Biochemist: The target is a bacterial ChrR-like cupin domain-containing protein: MAREPQGGTVMTEISINSADLPWERAENYPDGTMRKTLRKDSSGNPLTMLLKLPPGFAMDEHSHVVTEHHYLLEGEYEVKGEIFRAGQYHLISQHTDHGPFRSANGALLLVIWES

The starting nanobody is: QVQLVESGGGLVQPGGSLRLSCAASGSISRDRVMGWYRQAPGKQRELVAHITYDGRTYYADSVKGRFTISRDNAKNTVYLQMNSLKPEDTAVYYCNERRGFGGPGFIIWKDGDDSWGQGTQVTVSS

Computed backbone of the complex, before any changes:
Amino acid sequence: MAREPQGGTVMTEISINSADLPWERAENYPDGTMRKTLRKDSSGNPLTMLLKLPPGFAMDEHSHVVTEHHYLLEGEYEVKGEIFRAGQYHLISQHTDHGPFRSANGALLLVIWES
Amino acid sequence: QVQLVESGGGLVQPGGSLRLSCAASGSISRDRVMGWYRQAPGKQRELVAHITYDGRTYYADSVKGRFTISRDNAKNTVYLQMNSLKPEDTAVYYCNERRGFGGPGFIIWKDGDDSWGQGTQVTVSS
Repeated sequence: MAREPQGGTVMTEISINSADLPWERAENYPDGTMRKTLRKDSSGNPLTMLLKLPPGFAMDEHSHVVTEHHYLLEGEYEVKGEIFRAGQYHLISQHTDHGPFRSANGALLLVIWES
Repeated sequence: QVQLVESGGGLVQPGGSLRLSCAASGSISRDRVMGWYRQAPGKQRELVAHITYDGRTYYADSVKGRFTISRDNAKNTVYLQMNSLKPEDTAVYYCNERRGFGGPGFIIWKDGDDSWGQGTQVTVSS
């Protein structure tokens, strides 16, 4: 009794060199935050992106409706006094408050939302 | 602060349909997302669907393909069309608006100034 998926997509291969994409303003993030969207859901919402934090970045405590993965590619950020540097991976379960975040010198993250 | 009023709830047979409405007392700012939540007896309130100012949507897995959220910005109103209703959809449905953008990456600010309606009961019974 299998139900055919509706409203979802069967993922095929996605192959994008991010160098070929322009940086865009990351709406609803602190001013100066930029993004490159690598993967979208069927409604056009980002699922995978590069997120570029400007020097002086500060973002209040928040959560998301799905689980989020961070991988820190360059730079640093601080959460509650602890500083994280390139190579750091975080998994943040859905509806889990995370932050506040600060990045004195800026950072580049890979962000993935499970959907 | 914007006031939200839900309507359209009621009693319906399994397989039936209802359309919920949520009227806002004024314009919703572009940085605010409108949503529907529901709470069944003995359960925590859960997100059903949300919609951004520019019309991007998100649905919980349990309602995908059956429910459709839409908005009429001229009327400051958000709708939830609920089709193929099941007994497990029985709950009080709440409209809300909060700061953020839509989709899986929807930001829910811990200290956001959310507005909530009083709720409308949906009962799906045989």

Structural biologist: All structures and binding effects here are computed estimates, untested by experiment.

Biochemist: Numbering the nanobody sequentially, what does Tyr58→Gly + Gly103→Lys + Ile107→Phe do?

Structural biologist: Predicted affinity falls. In the reference, our running best design, Tyr58 in CDR2 rests on target Val65, while in CDR3 Gly103 grazes target Asn45 and Val65, and Ile107 nestles against target Tyr29, Met59 and His62. The variant has no reliable pose, so lost packing and crowding are only possible explanations.

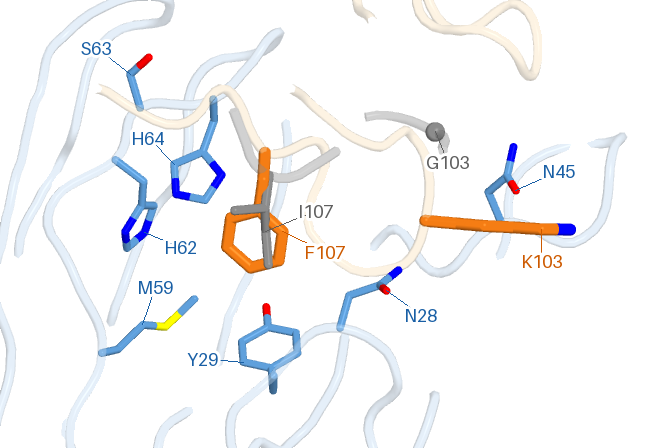
Ile107→Phe and Gly103→Lys near target Tyr29, Asn45 and His62, with old side chains gray, new ones orange and target residues blue. Here and below, any dashes link polar atoms that lie close in one sampled model; only those that persist from model to model count as bonds in the text.

Biochemist: What about Arg56→Ser + Tyr58→Phe, both in CDR2?

Structural biologist: The pair is predicted to be neutral, so the reference stays. Ser56 gives up arginine's hydrogen bond to target Asn45, while Phe58 keeps target Val65 and also reaches Val66. The tyrosine hydroxyl seems dispensable beside these nonpolar residues.

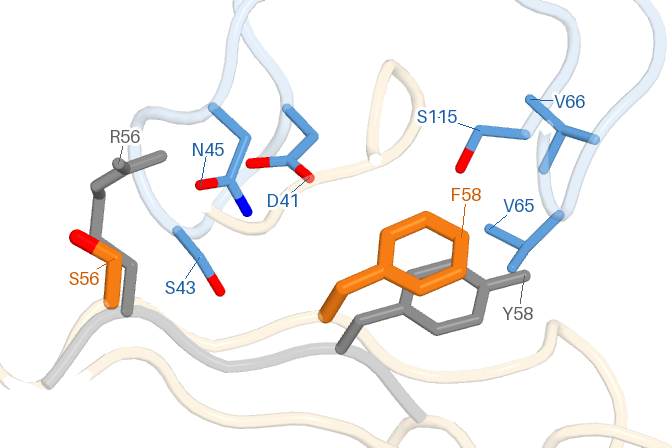
Tyr58→Phe and Arg56→Ser with target Asn45, Val65 and Val66.

Biochemist: And Arg56→Gly + Tyr58→Phe?

Structural biologist: Predicted binding is reduced, and the placement becomes uncertain. Only glycine versus serine at 56 separates this from the previous trial. Since serine also loses the bond to target Asn45, glycine's extra flexibility may be the problem.

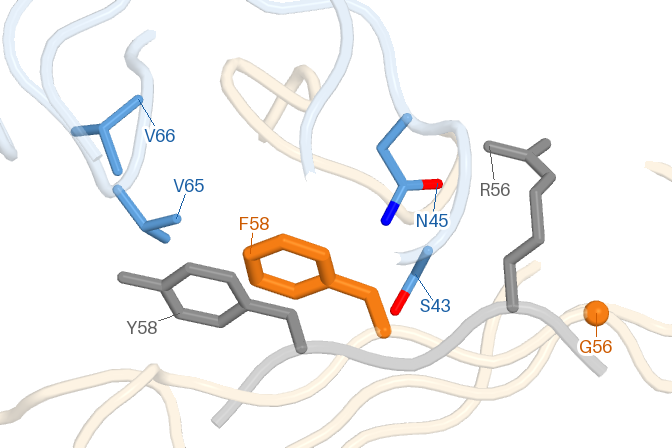
Tyr58→Phe and Arg56→Gly with target Ser43, Asn45, Val65 and Val66.

Biochemist: How does Phe101→Pro + Gly102→Pro fare in CDR3?

Structural biologist: Predicted binding is essentially unchanged, and neither is kept. Pro101 meets target Asn28 as phenylalanine does, and position 102 still just brushes target Asn45, though the binder's Pro104 loses its contact there. An aromatic ring at 101 appears unnecessary.

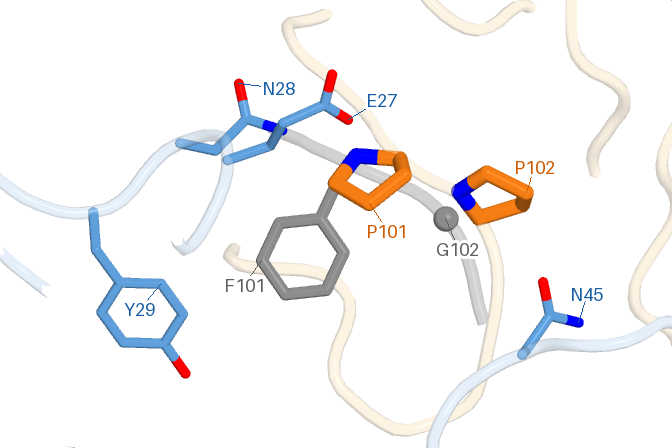
Phe101→Pro and Gly102→Pro beside target Asn28, Tyr29 and Asn45.

Biochemist: What comes of Arg56→Tyr + Thr57→Ser + Trp109→Pro?

Structural biologist: It is predicted to impair binding. In the reference, Arg56 and the Thr57 backbone hydrogen-bond to target Asn45, and Trp109 in CDR3 lies across target Met59, Asp60 and His62. Proline could hardly cover that surface, but no dependable pose emerges to confirm this.

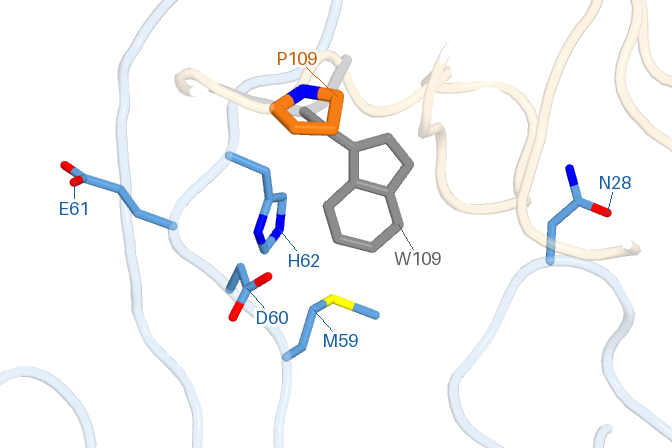
Trp109→Pro beside target Met59, Asp60 and His62.

Biochemist: And Tyr58→His + Phe101→Leu?

Structural biologist: Predicted affinity falls, leaving the binding mode unclear. The original rings contact target Val65 and Asn28, respectively. Histidine is smaller and more polar than tyrosine and may suit valine less well, though Leu101 could also contribute.

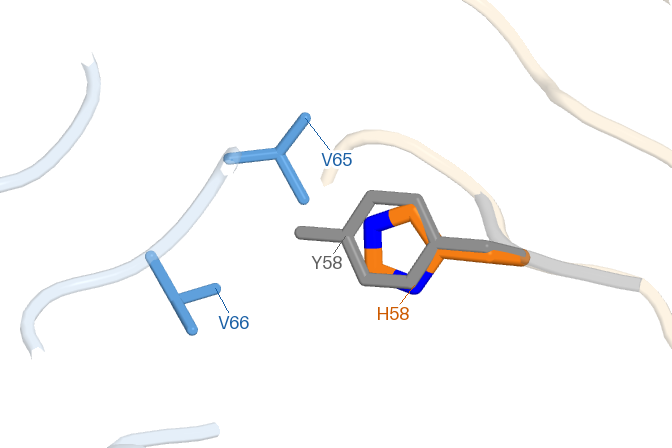
Tyr58→His near target Val65 and Val66, with the variant laid onto the reference pose.

Biochemist: What happens with Gly105→Lys + Lys110→Gln in CDR3?

Structural biologist: Predicted binding is sharply reduced, with no trustworthy pose. The reference's Gly105 backbone hydrogen-bonds to target His64, where a long side chain might not fit. Lys110 contacts target Asp97 and holds Glu61 through both a backbone hydrogen bond and a salt bridge. Uncharged glutamine cannot form that bridge, so either replacement could be costly.

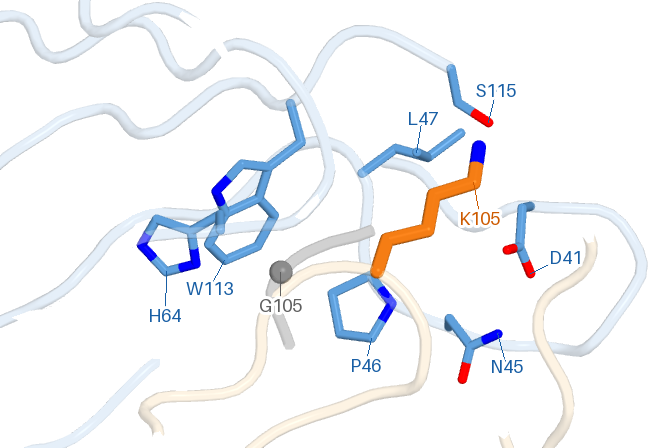
Gly105→Lys near target Asn45, His64 and Trp113, with the variant laid onto the reference pose.

Biochemist: How about Gly102→Ile + Ile107→Asn + Trp109→Phe?

Structural biologist: That is predicted to be strongly deleterious. Gly102 is peripheral, but Ile107 and Trp109 together cover target Met59 and His62 in the reference. Making one polar and the other smaller plausibly weakens this packing, although the variant cannot be placed reliably.

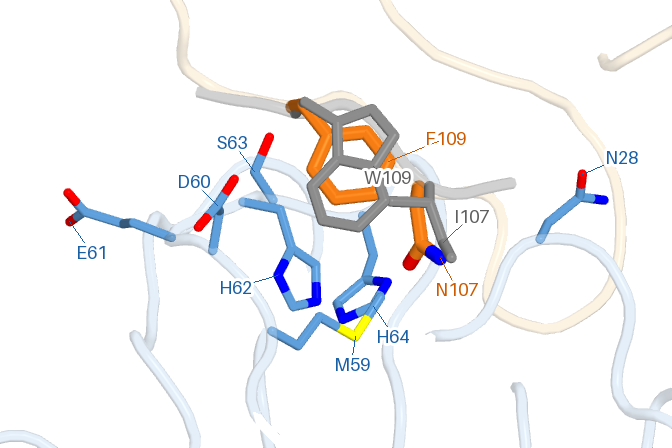
Ile107→Asn and Trp109→Phe with target Met59, Asp60 and His62.

Biochemist: What does Gly105→Arg + Ile107→Thr + Ile108→Leu give?

Structural biologist: Predicted affinity drops, and the pose is unresolved. In the reference this stretch follows a target strand, with the Gly105 backbone bonded to His64 and the Ile108 backbone paired with Ser63. Leucine could preserve that pairing, so bulk at 105 or less hydrophobic surface at 107 seems likelier to blame.

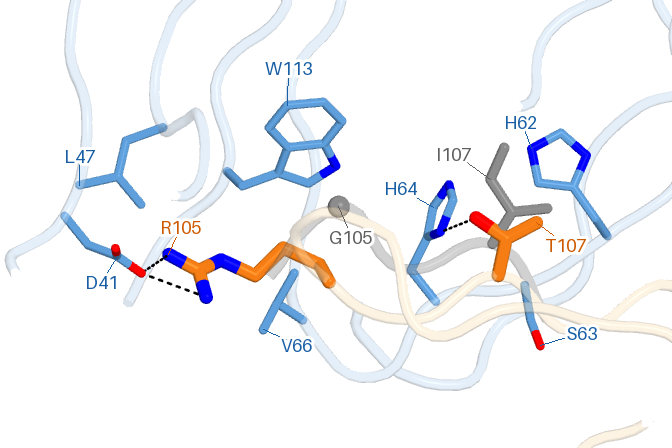
Gly105→Arg and Ile107→Thr near target His62, Ser63, His64 and Trp113.

Biochemist: And Asp31→Ser in CDR1 + Gly102→Ile?

Structural biologist: The combination is predicted to impair binding, and yields no convincing pose. Asp31 has no lasting hold on the target and Gly102 only skims target Asn45, so the contacts do not explain this.

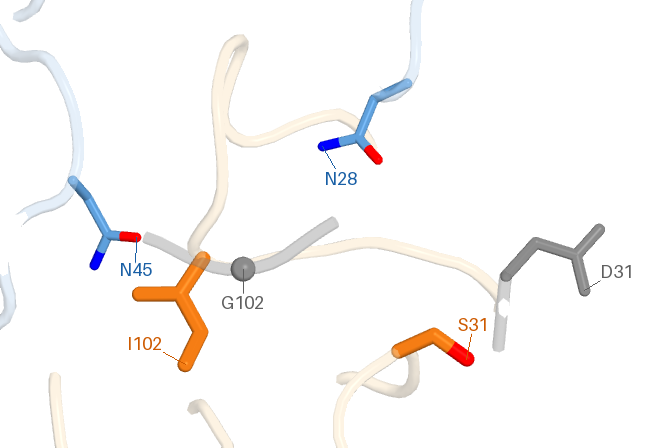
Gly102→Ile and Asp31→Ser with target Asn28 and Asn45.

Biochemist: What is the effect of Phe101→Leu + Ile107→Leu?

Structural biologist: Predicted binding is reduced. Leucine keeps isoleucine's size but branches differently, so target Tyr29, Met59 and His62 may select for shape at 107. However, the placement is doubtful, and Leu101, altering the contact with target Asn28, appears in an earlier losing trial too.

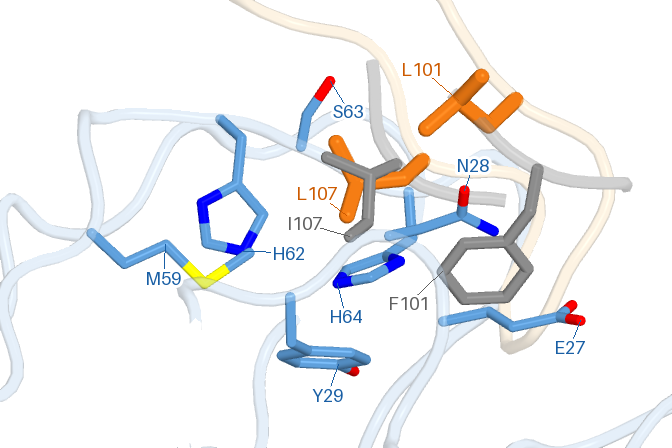
Ile107→Leu and Phe101→Leu near target Asn28, Tyr29, Met59 and His62.

Biochemist: What about Thr57→Ser + Trp109→Pro?

Structural biologist: This is predicted to be deleterious even with Arg56 intact, again without a settled pose. Serine could keep Thr57's backbone bond to target Asn45. I suspect Pro109 more, since it removes the large ring from target Met59 and His62 and constrains the backbone.

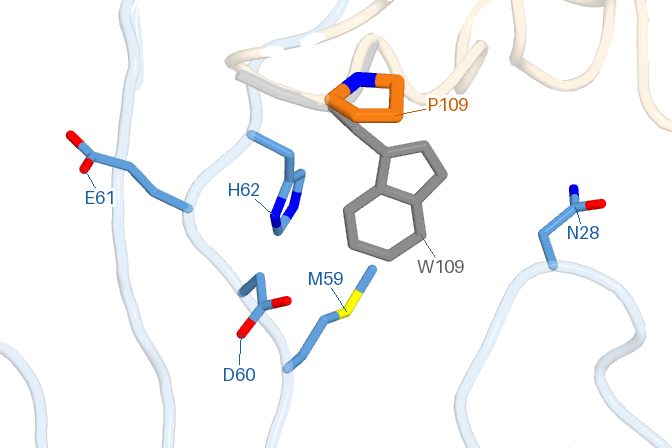
Trp109→Pro with target Met59, Asp60, Glu61 and His62.

Biochemist: And Gly100→His + Phe106→Thr in CDR3?

Structural biologist: Predicted affinity falls. In the reference, Gly100 grazes target Asn28, while Phe106 leans on target Val65 and bonds to His64 through its backbone. Threonine offers valine less nonpolar surface, though the uncertain pose leaves the cause open.

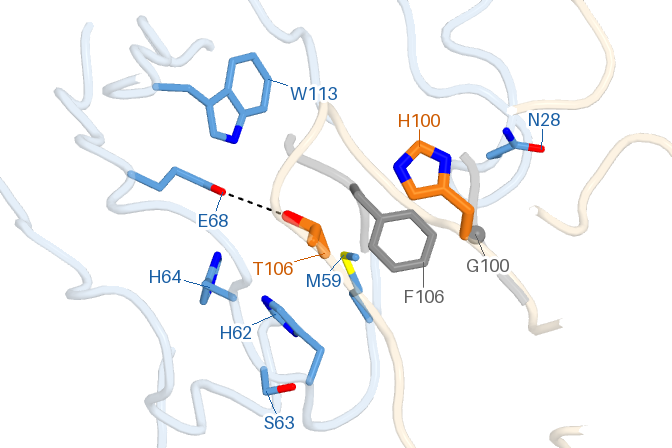
Phe106→Thr and Gly100→His near target Asn28, Ser63 and His64.

Biochemist: How does Gly102→Asp + Ile107→Tyr turn out?

Structural biologist: It is predicted to impair binding, with no clear pose. Aspartate adds charge near target Asn45, and tyrosine may be too bulky for isoleucine's place against target Tyr29, Met59 and His62. Their effects cannot be separated.

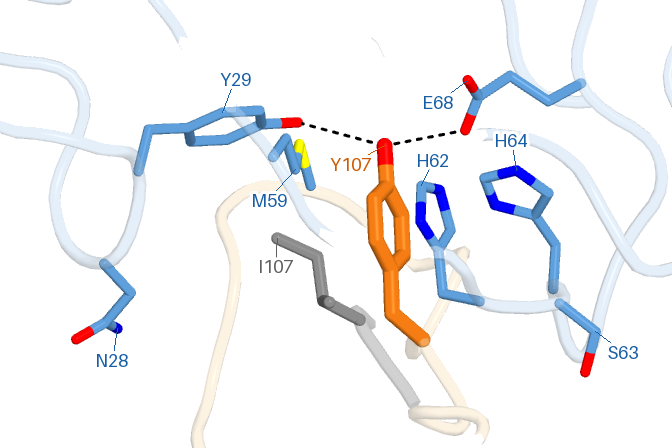
Ile107→Tyr among target Tyr29, Met59, His62 and His64.

Biochemist: What does Thr57→Val + Pro104→Gly do?

Structural biologist: Predicted affinity rises, making this the new reference. Pro104's packing against target Asn45, Leu47, Val66 and Trp113 gives way to hydrogen bonds from the Gly104 backbone to His64 and Trp113. Binder Gly105 and Phe106 release target His64, and Gly105 pairs with the backbone of Val65. In CDR2, Val57 has no persistent contact, while Tyr58 gains target Val66. Glycine's flexibility and free amide may let CDR3 settle differently, though Val57 could also contribute.

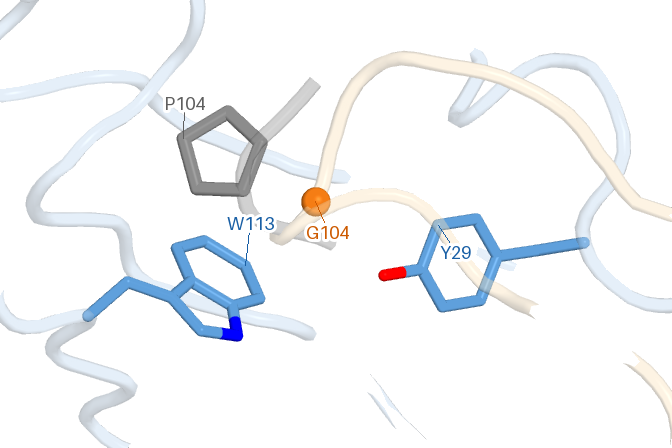
Pro104→Gly near target Tyr29 and Trp113, with the old binder laid onto the new pose.

Biochemist: And Met34→Arg in CDR1 + Arg98→Glu + Phe101→Asn in CDR3?

Structural biologist: Predicted binding is improved, and all three carry forward. Positions 34 and 98 make no sustained target contact before or after. Phe101 touches target Asn28 and Tyr29 in the outgoing reference, whereas Asn101 touches only Asn28, a polar partner. Hydrogen bonds appear from binder Arg56 to the target Gly44 backbone, and from the Gly104 and Phe106 backbones to target Tyr29 and His64, respectively. The benefit may come indirectly, through loop shape.

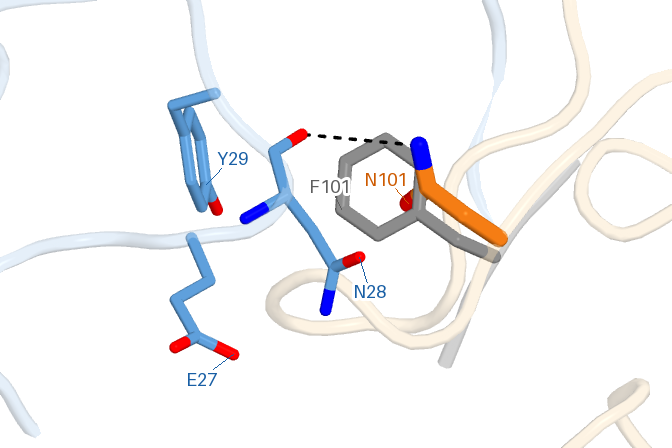
Phe101→Asn beside target Glu27, Asn28 and Tyr29.

Biochemist: What about Tyr58→Val + Gly102→Asn + Gly104→Arg?

Structural biologist: Predicted affinity falls steeply, and no credible pose remains. The reference's Tyr58 spans target Val65 and Val66, Gly102 brushes target Asn28, and the Gly104 backbone bonds to target Tyr29 and His64. Valine may be too short at 58, and arginine too large for the close approach at 104.

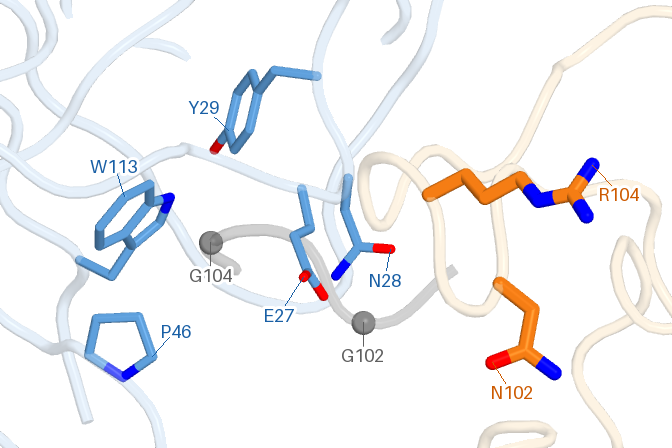
Gly104→Arg and Gly102→Asn near target Asn28, Tyr29 and Trp113, with the variant laid onto the reference pose.

Biochemist: And His50→Val + Arg56→Asn in CDR2?

Structural biologist: The pair is predicted to be beneficial and becomes the reference. His50 scarcely reaches target Val65, whereas Val50 packs against it. Asn56 only grazes target Asn45, surrendering arginine's hydrogen bonds to that residue and Gly44. Binder Ile108 gains target Val65, and Phe106 gains Asn45 but loses its bond to His64. The framework contact with target His95 passes from binder Leu47 to Tyr37. Better nonpolar enclosure of Val65 plausibly outweighs the lost bonds, though neither replacement is tested alone.

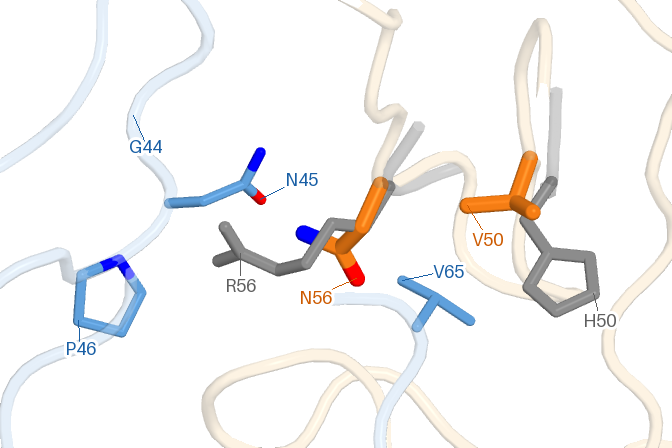
Arg56→Asn and His50→Val with target Gly44, Asn45 and Val65.

Biochemist: Which design is best overall?

Structural biologist: This last one, with a confidently modeled interface and predicted binding far better than the start. It carries Met34→Arg + His50→Val + Arg56→Asn + Thr57→Val + Arg98→Glu + Phe101→Asn + Pro104→Gly.

Its sequence is: QVQLVESGGGLVQPGGSLRLSCAASGSISRDRVRGWYRQAPGKQRELVAVITYDGNVYYADSVKGRFTISRDNAKNTVYLQMNSLKPEDTAVYYCNEERGNGGGGFIIWKDGDDSWGQGTQVTVSS

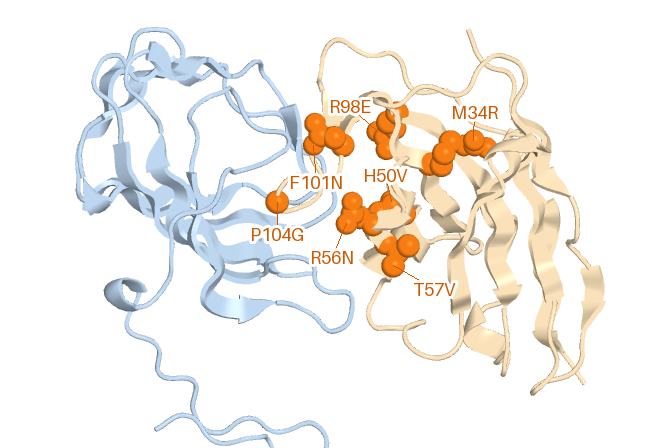
The final complex, with the target pale blue, the binder pale orange and side chains that differ from the start as orange spheres.

Biochemist: So what does this target want from a binder?

Structural biologist: The predictions favor a CDR3 whose backbone runs along target residues 61 to 65. Binder Lys110 pairs with Glu61, Ile108 with Ser63 and Gly105 with Val65, while Gly104 bonds to Tyr29 and His64. In CDR2, Val57 restores the backbone bond to target Asn45.

They also favor nonpolar side chains around target Val65, supplied by binder Leu47, Val50, Phe106 and Ile108, with an aromatic ring at 58 against target Val66. Isoleucine at 107 and tryptophan at 109 cover target Met59 and His62, and a positive charge at 110 complements target Glu61. Positions 56 and 101 accept several smaller residues.

The predictions argue against long side chains at 104 or 105, glycine at 56, replacing Ile107, shrinking the rings at 58, 106 or 109, and neutralizing Lys110. Because these replacements all come in combinations, each warning remains an inference.